# Exploring a minibinder's interface with a plant exonuclease domain

The surface we set out to cover belonged to a 3'-5' exonuclease domain-containing protein from rosids. It consisted of helical stretches and neighbouring loops, with arginines scattered around a few nonpolar side chains. Against it lay a helical minibinder of 67 residues. All the structures and outcomes here came from computer prediction, and real binding may differ.

The target sequence: MNDDYITISPHFNPDPYRFRTYTVTFFSTPIITTVTTTPSVVRNWLFRVLRLHSIRRHRLVVGLGVQWSPYSSLAHSAAATLQLCIGHQCLIFQLLHADTVPLSLRRFLSDPRNTFVGVWNHSDIAMLLRSEHRLSVSRVVDARHVAAERNGLSSQLSMEKLAEILLGAPDVRKPQSIGVSNWNDYRLSLEQIQYACVDAYVSFELGRVLQVWNW

The starting binder: MTPEQLRSKVGDFLFILLDSDDEEENAPLIEEMAGDFRGSPLRPLFDELMAEVLEVYRAVMEERRRR

The predicted pose of the binder on its target:
């Protein structure tokens, strides 16, 4: 039963070298997910997402997630993927395999009108800075702290528990075997794509419900 | 949409365009943006702002080619 709540379905794409598209269904909500290594695809995704959310441009909430392959110490790890989710649109950028990062992405990450949300996300920021592309993010929020202050919740809750309490989404599974998998692969598995998308989408929804733009 | 929101939107768009020196890669995005204002009372302001954006774009591309 719980397996039916979160599913992934690939789209046909005649040019899969440049990007791939998936629908990740979170309970009843379809999330259109783009996976790419190509900077121009990232640029076009940002163009379309900003068009879709132009009314809220002054206070945009962005779910942000980062994945990396495990090593014997965190000092040797750097971001392999960056996930951005706004509404029902998710980008998974495999920045490890990208030759460049578009200026529009750097400016988007640095724009103080955007609030980037995650859960237990301090390492994500460090991993982005350690990447070859040295990405920095200017306005970052950990949903745990907002939930603790505004909702009286423990500041030590997992993303899964926060989703249950604040989103009414029980048993959101983020399998540890996928979390510690090889994120350096050129071709991510369906399980990895679902995991990364759910991470960014839940962060977005937590940020929206908690109204993090007011934090 | 207000005129101030439109100015902000067109300003964000300049940075999208500046990611490419290929005007053929930018043309579909310009067409999509312009289509959003078909029949809009803001279309004249959009046209004025886009003309300014494209002038800036071309000046930046000319400067980059001189390097």
């Amino acid at each position: 039963m719980n397996d039916d709540y979160i599913t992934i379905s690939p789209h046909f794409n005649p040019d899969p070298y440049r990007f791939r598209t998936y629908t990740v269904t979170f309970f009843s909500t379809p999330i259109i997910t783009t996976v790419t290594t190509t900077p121009s695809v990232v640029r076009n995704w940002l163009f379309r997402v900003l068009r879709l959310h132009s009314i809220r441009r002054h206070r945009l909430v962005v779910g942000l997630g980062v994945q990396w392959s495990p090593y014997s110490s965190l000092a040797h790890s750097a971001a392999a993927t960056l996930q951005l989710c706004i509404g029902h649109q998710c980008l998974i950028f495999q920045l490890l395999h990208a030759d460049t990062v578009p200026l529009s992405l750097r400016r988007f990450l640095s724009d103080p009108r955007n609030t980037f949300v995650g859960v237990w996300n301090h390492s994500d920021i460090a991993m982005l800075l350690r990447s070859e592309h040295r990405l920095s993010v200017s306005r970052v929020v950990d949903a745990r702290h907002v939930a603790a202050e505004r909702n009286g919740l423990s500041s030590q809750l997992s993303m899964e528990k926060l989703a249950e309490i604040l989103l009414g989404a029980p048993d959101v599974r983020k399998p540890q075997s996928i979390g510690v998998s090889n994120w350096n692969d050129y071709r991510l598995s369906l399980e990895q794509i679902q995991y990364a998308c759910v991470d960014a989408y839940v962060s977005f929804e937590l940020g929206r419900v908690l109204q993090v733009w007011n934090w | 949409m207000t005129p101030e929101q439109l100015r902000s939107k067109v300003g964000d768009f300049l940075f999208i365009l500046l990611d490419s020196d290929d005007e053929e890669e930018n043309a579909p995005l310009i067409e999509e943006m312009a289509g959003d204002f078909r029949g809009s009372p803001l279309r004249p302001l959009f046209d004025e702002l886009m003309a300014e954006v494209l002038e800036v774009y071309r000046a930046v591309m000319e400067e980059r080619r001189r390097r």

At the outset, the binder's Phe13, Ile16, Leu29 and Met33 gathered around the target's Phe47. Its Asp12, Glu32 and Asp36 formed salt bridges with target arginines, while its Asp19 hydrogen-bonded to the target's Leu103 and Ser104. Each candidate was made from the best design so far, the incumbent, and compared with it.

## 1. E25N

Our first candidate, E25N in the binder's second helix, was predicted to bind far more weakly than the starting design. Glu25 had only grazed the target's Ser40 and Arg43, yet with asparagine there, no reliable placement of the binder emerged. Such faint contacts hardly explained the drop, although losing a negative charge near so many arginines may have mattered.

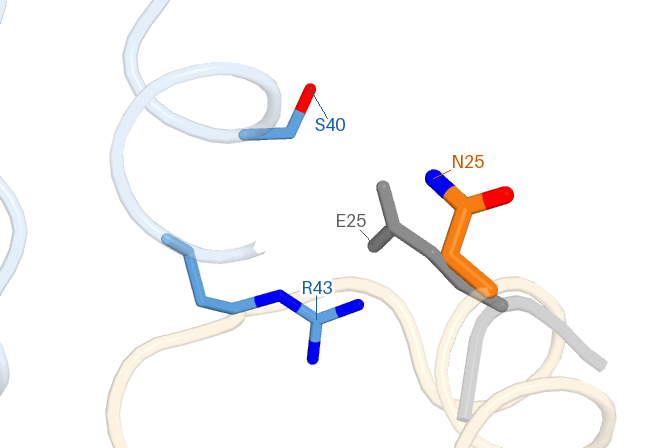
E25N overlaid on the earlier pose near Ser40 and Arg43, with the old side chain gray, the new one orange and target residues blue. These views use one predicted model apiece and draw its polar contacts as dashes; the discussion ignores those that don't recur across predictions.

## 2. D19R/S20A

D19R/S20A underperformed badly in silico. In the binder's first helix, Asp19 had nestled against the target's Arg43, Pro102, Leu103 and Ser104, hydrogen-bonding to the backbone of the last two and to the serine side chain. Ser20, in the following loop, had merely brushed Arg43.

The candidate had no dependable pose. Arginine cannot accept hydrogen bonds as a carboxylate does, and it would bring positive charge beside Arg43. That made D19R the likelier culprit, though the substitutions were not separated.

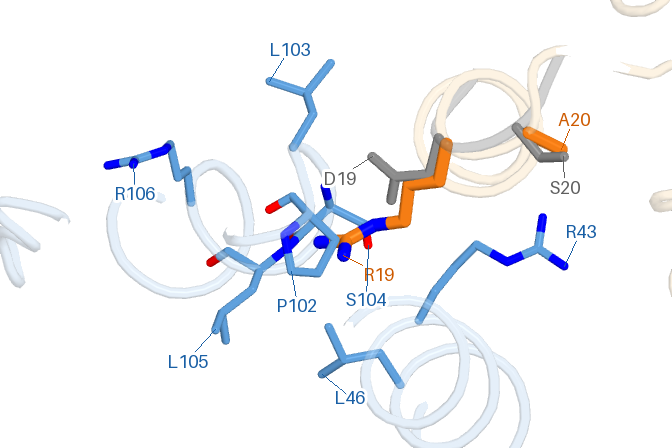
D19R/S20A superimposed on the earlier pose, with the target's Arg43, Pro102, Leu103 and Ser104.

## 3. D19E/V53L

With D19E/V53L, predicted binding was weaker. Glu19 preserved the hydrogen bonds to the target's Leu103 and Ser104 but no longer rested on Pro102. Position 53, in the binder's third helix, had no stable contact with the target before or after.

Elsewhere, binder Glu25 gained a salt bridge to target Arg18, while binder Glu32 came away from Phe47. The longer acid may have fitted less neatly, but an indirect effect of V53L remained possible.

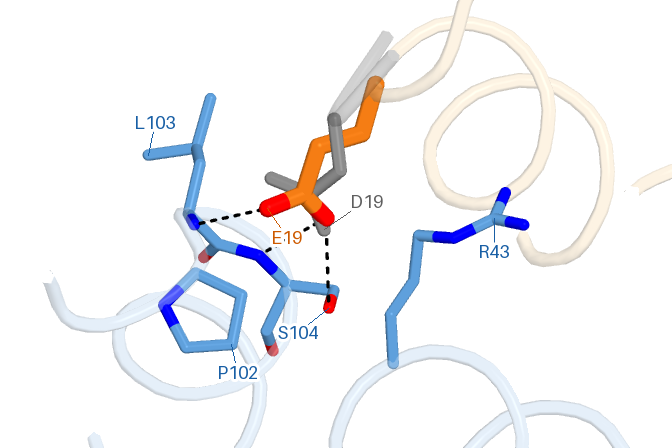
D19E beside the target's Arg43, Pro102, Leu103 and Ser104.

## 4. S20A/E25R

The candidate carrying S20A/E25R fell far behind the incumbent in silico. The binder adopted a different pose, in which Ala20 had no lasting target contact. Arg25, away from the Ser40 and Arg43 that glutamate had grazed, lay against the target's Arg107 and made a backbone hydrogen bond with it, bringing like charges together. Charge reversal plausibly disfavored the original arrangement, though S20A could have contributed.

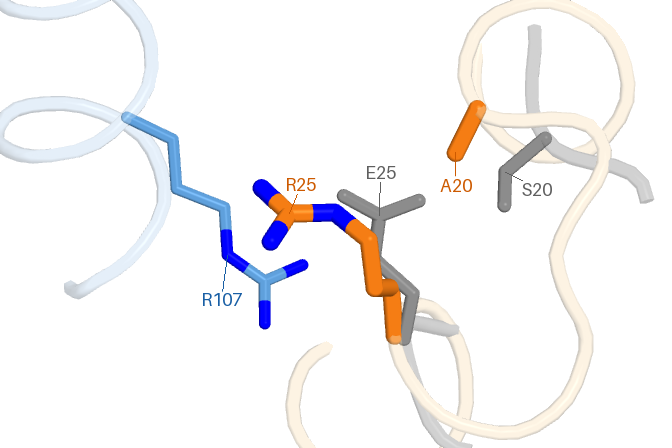
E25R/S20A and the target's Arg107, with the old binder laid onto the new pose.

## 5. L17K/D19V

Next came L17K/D19V, both in the first helix, and the expected binding was much weaker. Binder Leu17 had only skimmed the target's Arg43, and lysine put a positive charge in that neighbourhood. Valine had no side-chain oxygen to continue Asp19's hydrogen bonds to target Leu103 and Ser104. Either change could have done harm, and the prediction offered no trustworthy complex to inspect.

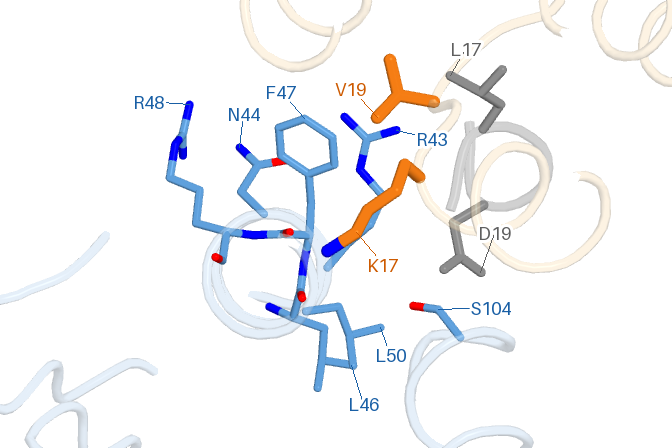
L17K/D19V placed on the earlier pose, near the target's Arg43, Phe47 and Ser104.

## 6. D19E/E32Q

D19E/E32Q also underperformed by a wide margin in silico, and its placement was uncertain. In the second helix, binder Glu32 had leaned on the target's Phe47 and formed salt bridges with Arg48 and Arg51. Glutamine has a similar shape but no charge. Because D19E had kept its hydrogen bonds in the third candidate, suspicion fell on neutralizing Glu32, perhaps compounded by the longer acid at 19.

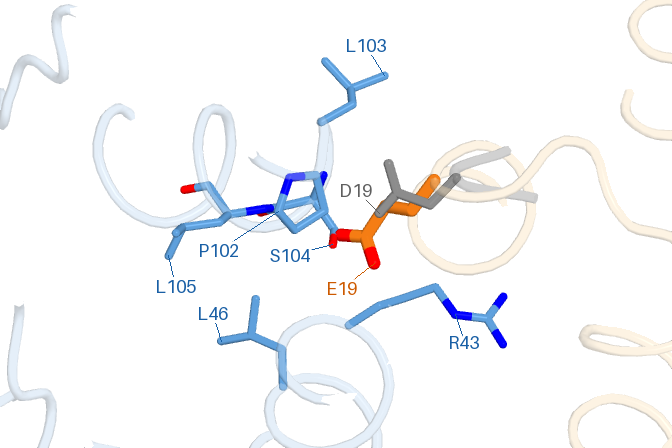
D19E overlaid on the earlier pose, alongside the target's Arg43, Pro102, Leu103 and Ser104.

## 7. K9R

K9R, in the first helix, was predicted to bind more tightly and became the incumbent. Lys9 had made only glancing contact with the target's Arg51 and Ser54, whereas Arg9 settled against Ser54. Binder Glu25 also packed against target Arg43, although binder Asp19 lost its packing on Ser104.

The added packing may have helped, but it came with Arg9's positive charge close to Arg51. The contacts therefore explained the gain only in part.

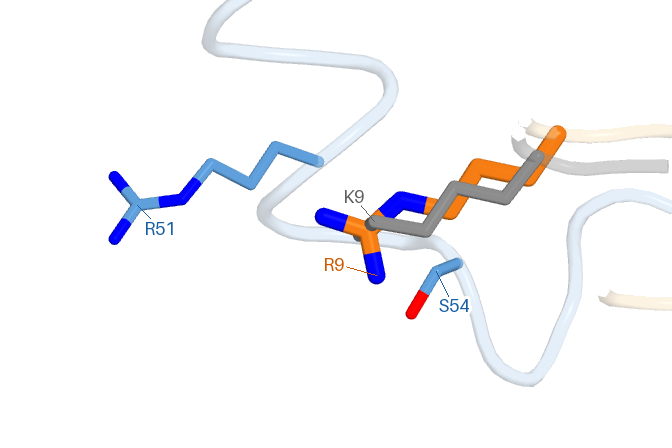
K9R next to the target's Arg51 and Ser54.

## 8. S8E/L29M

Added to the new incumbent, S8E/L29M underperformed in silico. In the first helix, Glu8 replaced serine's hydrogen bond to the target's Arg113 with a salt bridge. In the second, Met29 kept leucine's contact with target Phe47 and also reached Arg43 and Asn44.

Both changes looked attractive locally. However, binder Ile16 shifted from target Leu46 toward Arg43, and binder Glu25 lost its backbone hydrogen bond with Arg43. The new contacts may have disturbed their neighbours, and neither substitution could be blamed individually.

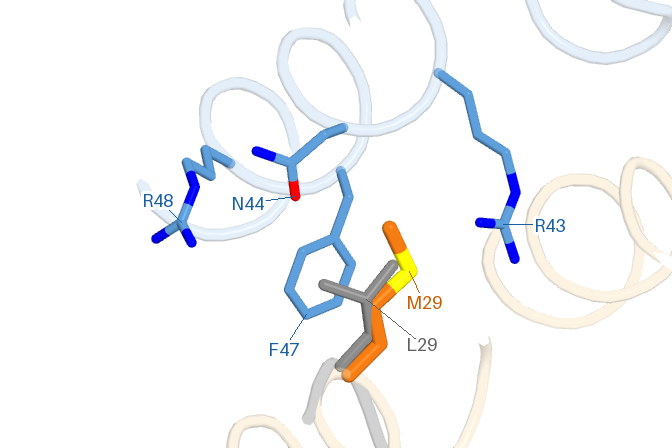
L29M among the target's Arg43, Asn44, Phe47 and Arg48.

## 9. L29M/M33F

Predicted binding dropped sharply with L29M/M33F. Both second-helix positions still touched the target's Phe47, and Met29 extended to Arg43. Once more, binder Ile16 left target Leu46, and binder Glu25 gave up its backbone hydrogen bond with Arg43. A rigid ring at 33 may have crowded a cluster that flexible methionine had suited, but M33F was never examined alone.

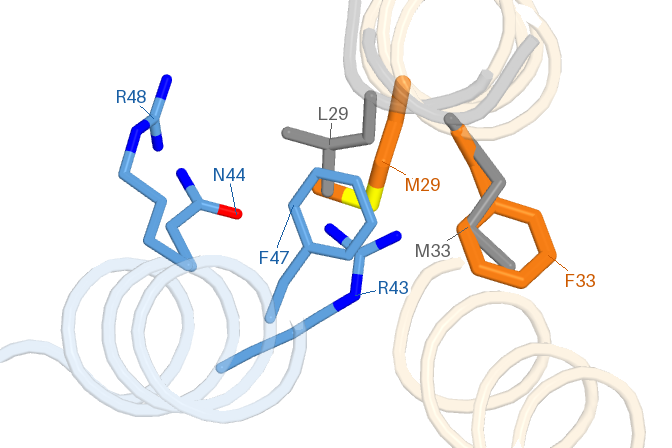
L29M/M33F facing the target's Arg43, Asn44, Phe47 and Arg48.

## 10. F15H

The single substitution F15H was expected to bind more weakly than the incumbent. Phe15, in the first helix, had rested on the target's Leu103 and Arg107. His15 stayed against Arg107 and added a hydrogen bond to it, but lost Leu103. Further off, binder Glu25 lost its packing and salt bridge with target Arg43. A polar ring was perhaps a poorer partner for this patch, which included the long hydrocarbon stem of an arginine.

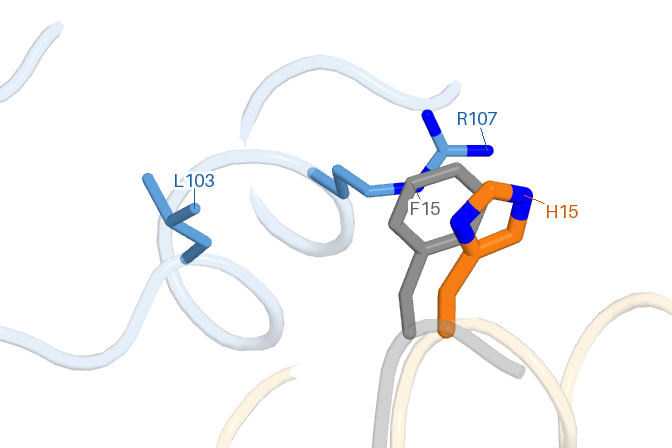
F15H with the target's Leu103 and Arg107.

## 11. E25N

E25N, now on the K9R background, heavily underperformed in silico. This time there were contacts to compare. In the incumbent, Glu25 hydrogen-bonded to the target's Ser40 and engaged Arg43 through packing, a salt bridge and a backbone hydrogen bond. Asn25 retained only the backbone bond. As this substitution stood alone, it was good evidence that the site favored glutamate, probably for both its charge and its reach.

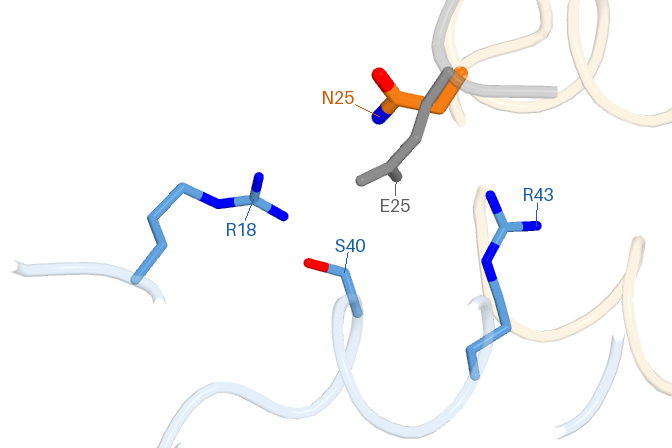
E25N near the target's Arg18, Ser40 and Arg43.

## 12. F15H/L29M

Combining F15H/L29M gave weaker predicted binding. His15 again hydrogen-bonded to the target's Arg107 and let go of Leu103, while Met29 spread across Arg43, Asn44 and Phe47. Binder Glu25 lost its packing and backbone hydrogen bond with Arg43. F15H had already been a setback by itself, and methionine's broader contact did not rescue it.

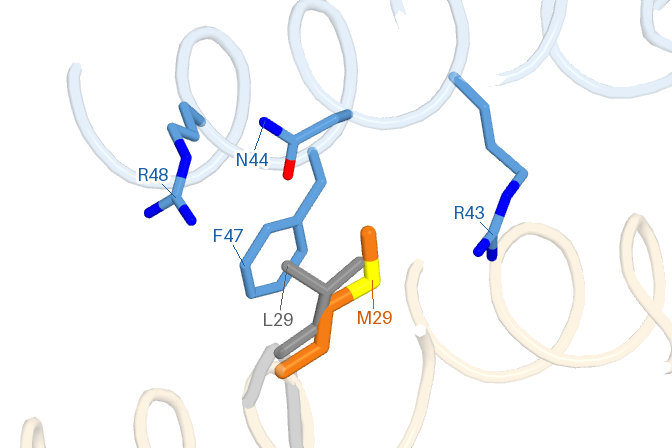
L29M against the target's Arg43, Asn44, Phe47 and Arg48.

## 13. S8E/E25N

In silico, S8E/E25N trailed the incumbent by a long way. Glu8 formed its salt bridge with the target's Arg113, but Asn25 again kept only a backbone hydrogen bond with Arg43. E25N alone had been enough for a large loss. This pair left the binder's net charge unchanged, which suggested that the location of the acid mattered more than the total.

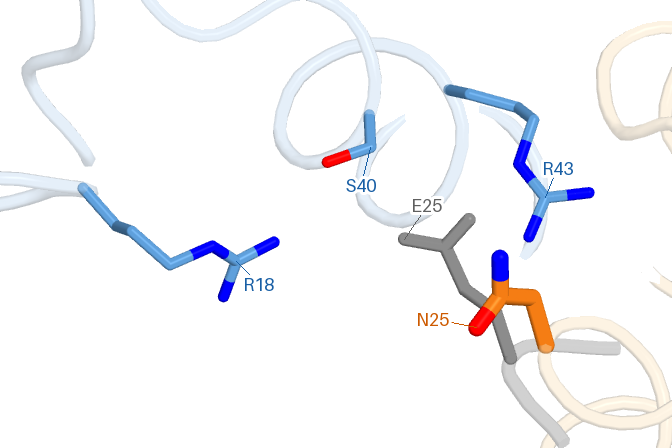
E25N shown with the target's Arg18, Ser40 and Arg43.

## 14. R9S/F15L

R9S/F15L strongly outperformed the incumbent in silico and took its place. Ser9 made no persistent target contact, giving up the packing on Ser54 but removing the positive charge beside Arg51. Leu15 lay against the target's Arg107 and made a backbone hydrogen bond with it. Binder Phe13 now reached target Leu50 and Arg51, although binder Asp19 lost its contact with Pro102 and its hydrogen bond to the Leu103 backbone.

Relief of repulsion and a compact nonpolar residue at 15 may have let the first helix seat better, but neither substitution could claim the credit alone. Like histidine, leucine gave up Leu103, so that lost contact was unlikely to be the whole explanation for F15H.

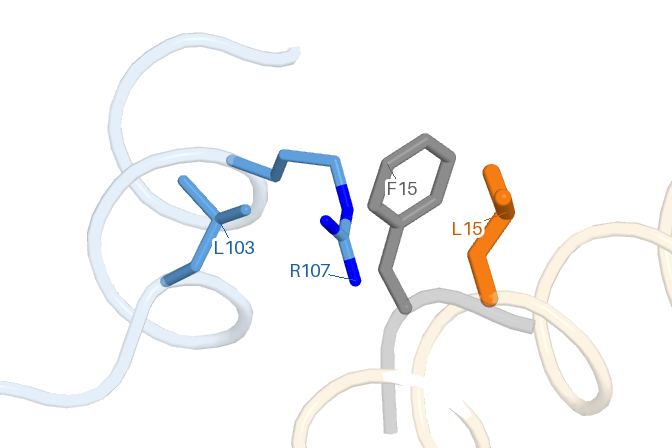
F15L beside the target's Leu103 and Arg107.

## 15. S20Y

For S20Y, the prediction was of far weaker binding. In the incumbent, Ser20 sat in the loop after the first helix, tucked against the target's Arg43. With tyrosine, the binder had no convincing placement. The large ring may simply have lacked room there, though no contacts were available to confirm it.

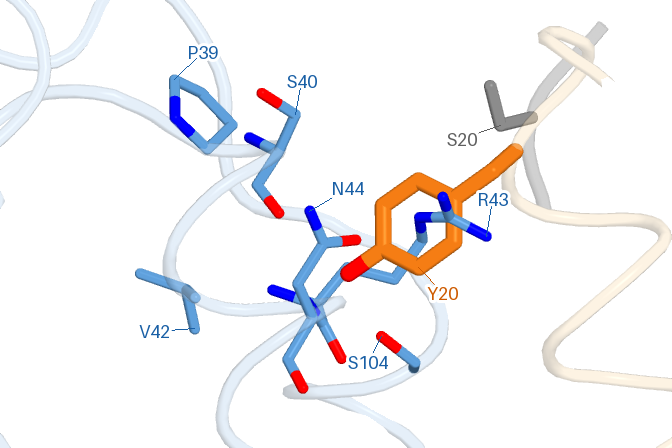
S20Y superimposed on the earlier pose, near the target's Pro39, Ser40, Arg43 and Asn44.

## 16. S8M

S8M left predicted binding essentially unchanged, and the incumbent stayed. By now, binder Ser8 only just reached the target's Arg113, and methionine did no more. Position 8 appeared to lie at the rim of the interface, where a longer nonpolar side chain found little to hold.

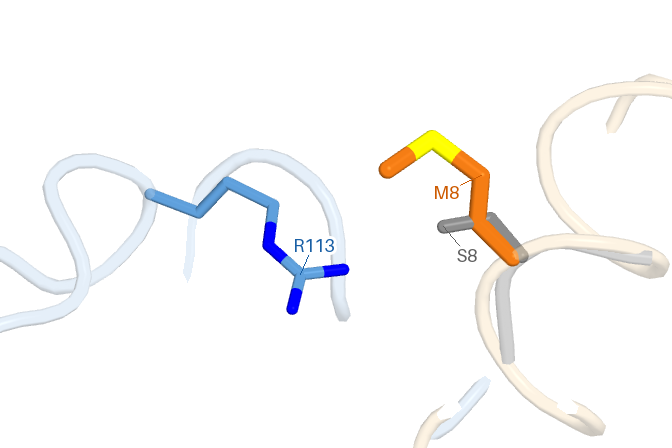
S8M near the target's Arg113.

## The resulting design and its target

The best design overall was the fourteenth candidate, which differed from the start by K9S/F15L. It had a confidently modelled interface and was predicted to bind far more tightly than the starting binder.

Its sequence: MTPEQLRSSVGDFLLILLDSDDEEENAPLIEEMAGDFRGSPLRPLFDELMAEVLEVYRAVMEERRRR

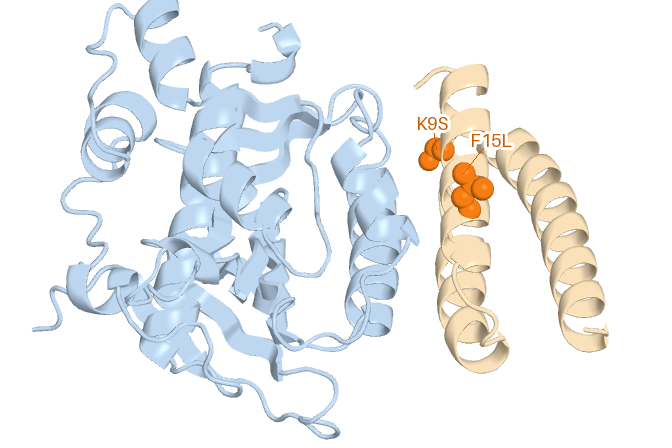
The whole final complex, with the target pale blue, the binder pale orange and the side chains that differ from the start as orange spheres.

The predictions favored a nonpolar centre around the target's Phe47, supplied by binder Phe13, Ile16, Leu17, Leu29 and Met33, with Leu15 lying along target Arg107. Around that centre they favored acids facing particular target arginines: Asp12 with Arg57 and Arg113, Asp19 with Arg107, Glu25 with Arg18, Glu32 with Arg48 and Arg51, and Asp36 with Arg51. Glu25, which also hydrogen-bonded to target Ser40 and Asn44, had the most direct support. The evidence for Asp19 and Glu32 came from paired substitutions, and Asp12 and Asp36 were never varied.

The predictions disfavored asparagine at binder position 25, histidine at 15 and tyrosine at 20. Less directly, they argued against positive charge at 17, 19 or 25, and against methionine at 29 or phenylalanine at 33. Position 8 tolerated methionine, while at 9 arginine beat lysine and serine did best in partnership with Leu15. Above all, the modelled target favored a snug hydrophobic cluster on Phe47, bordered by well-placed carboxylates.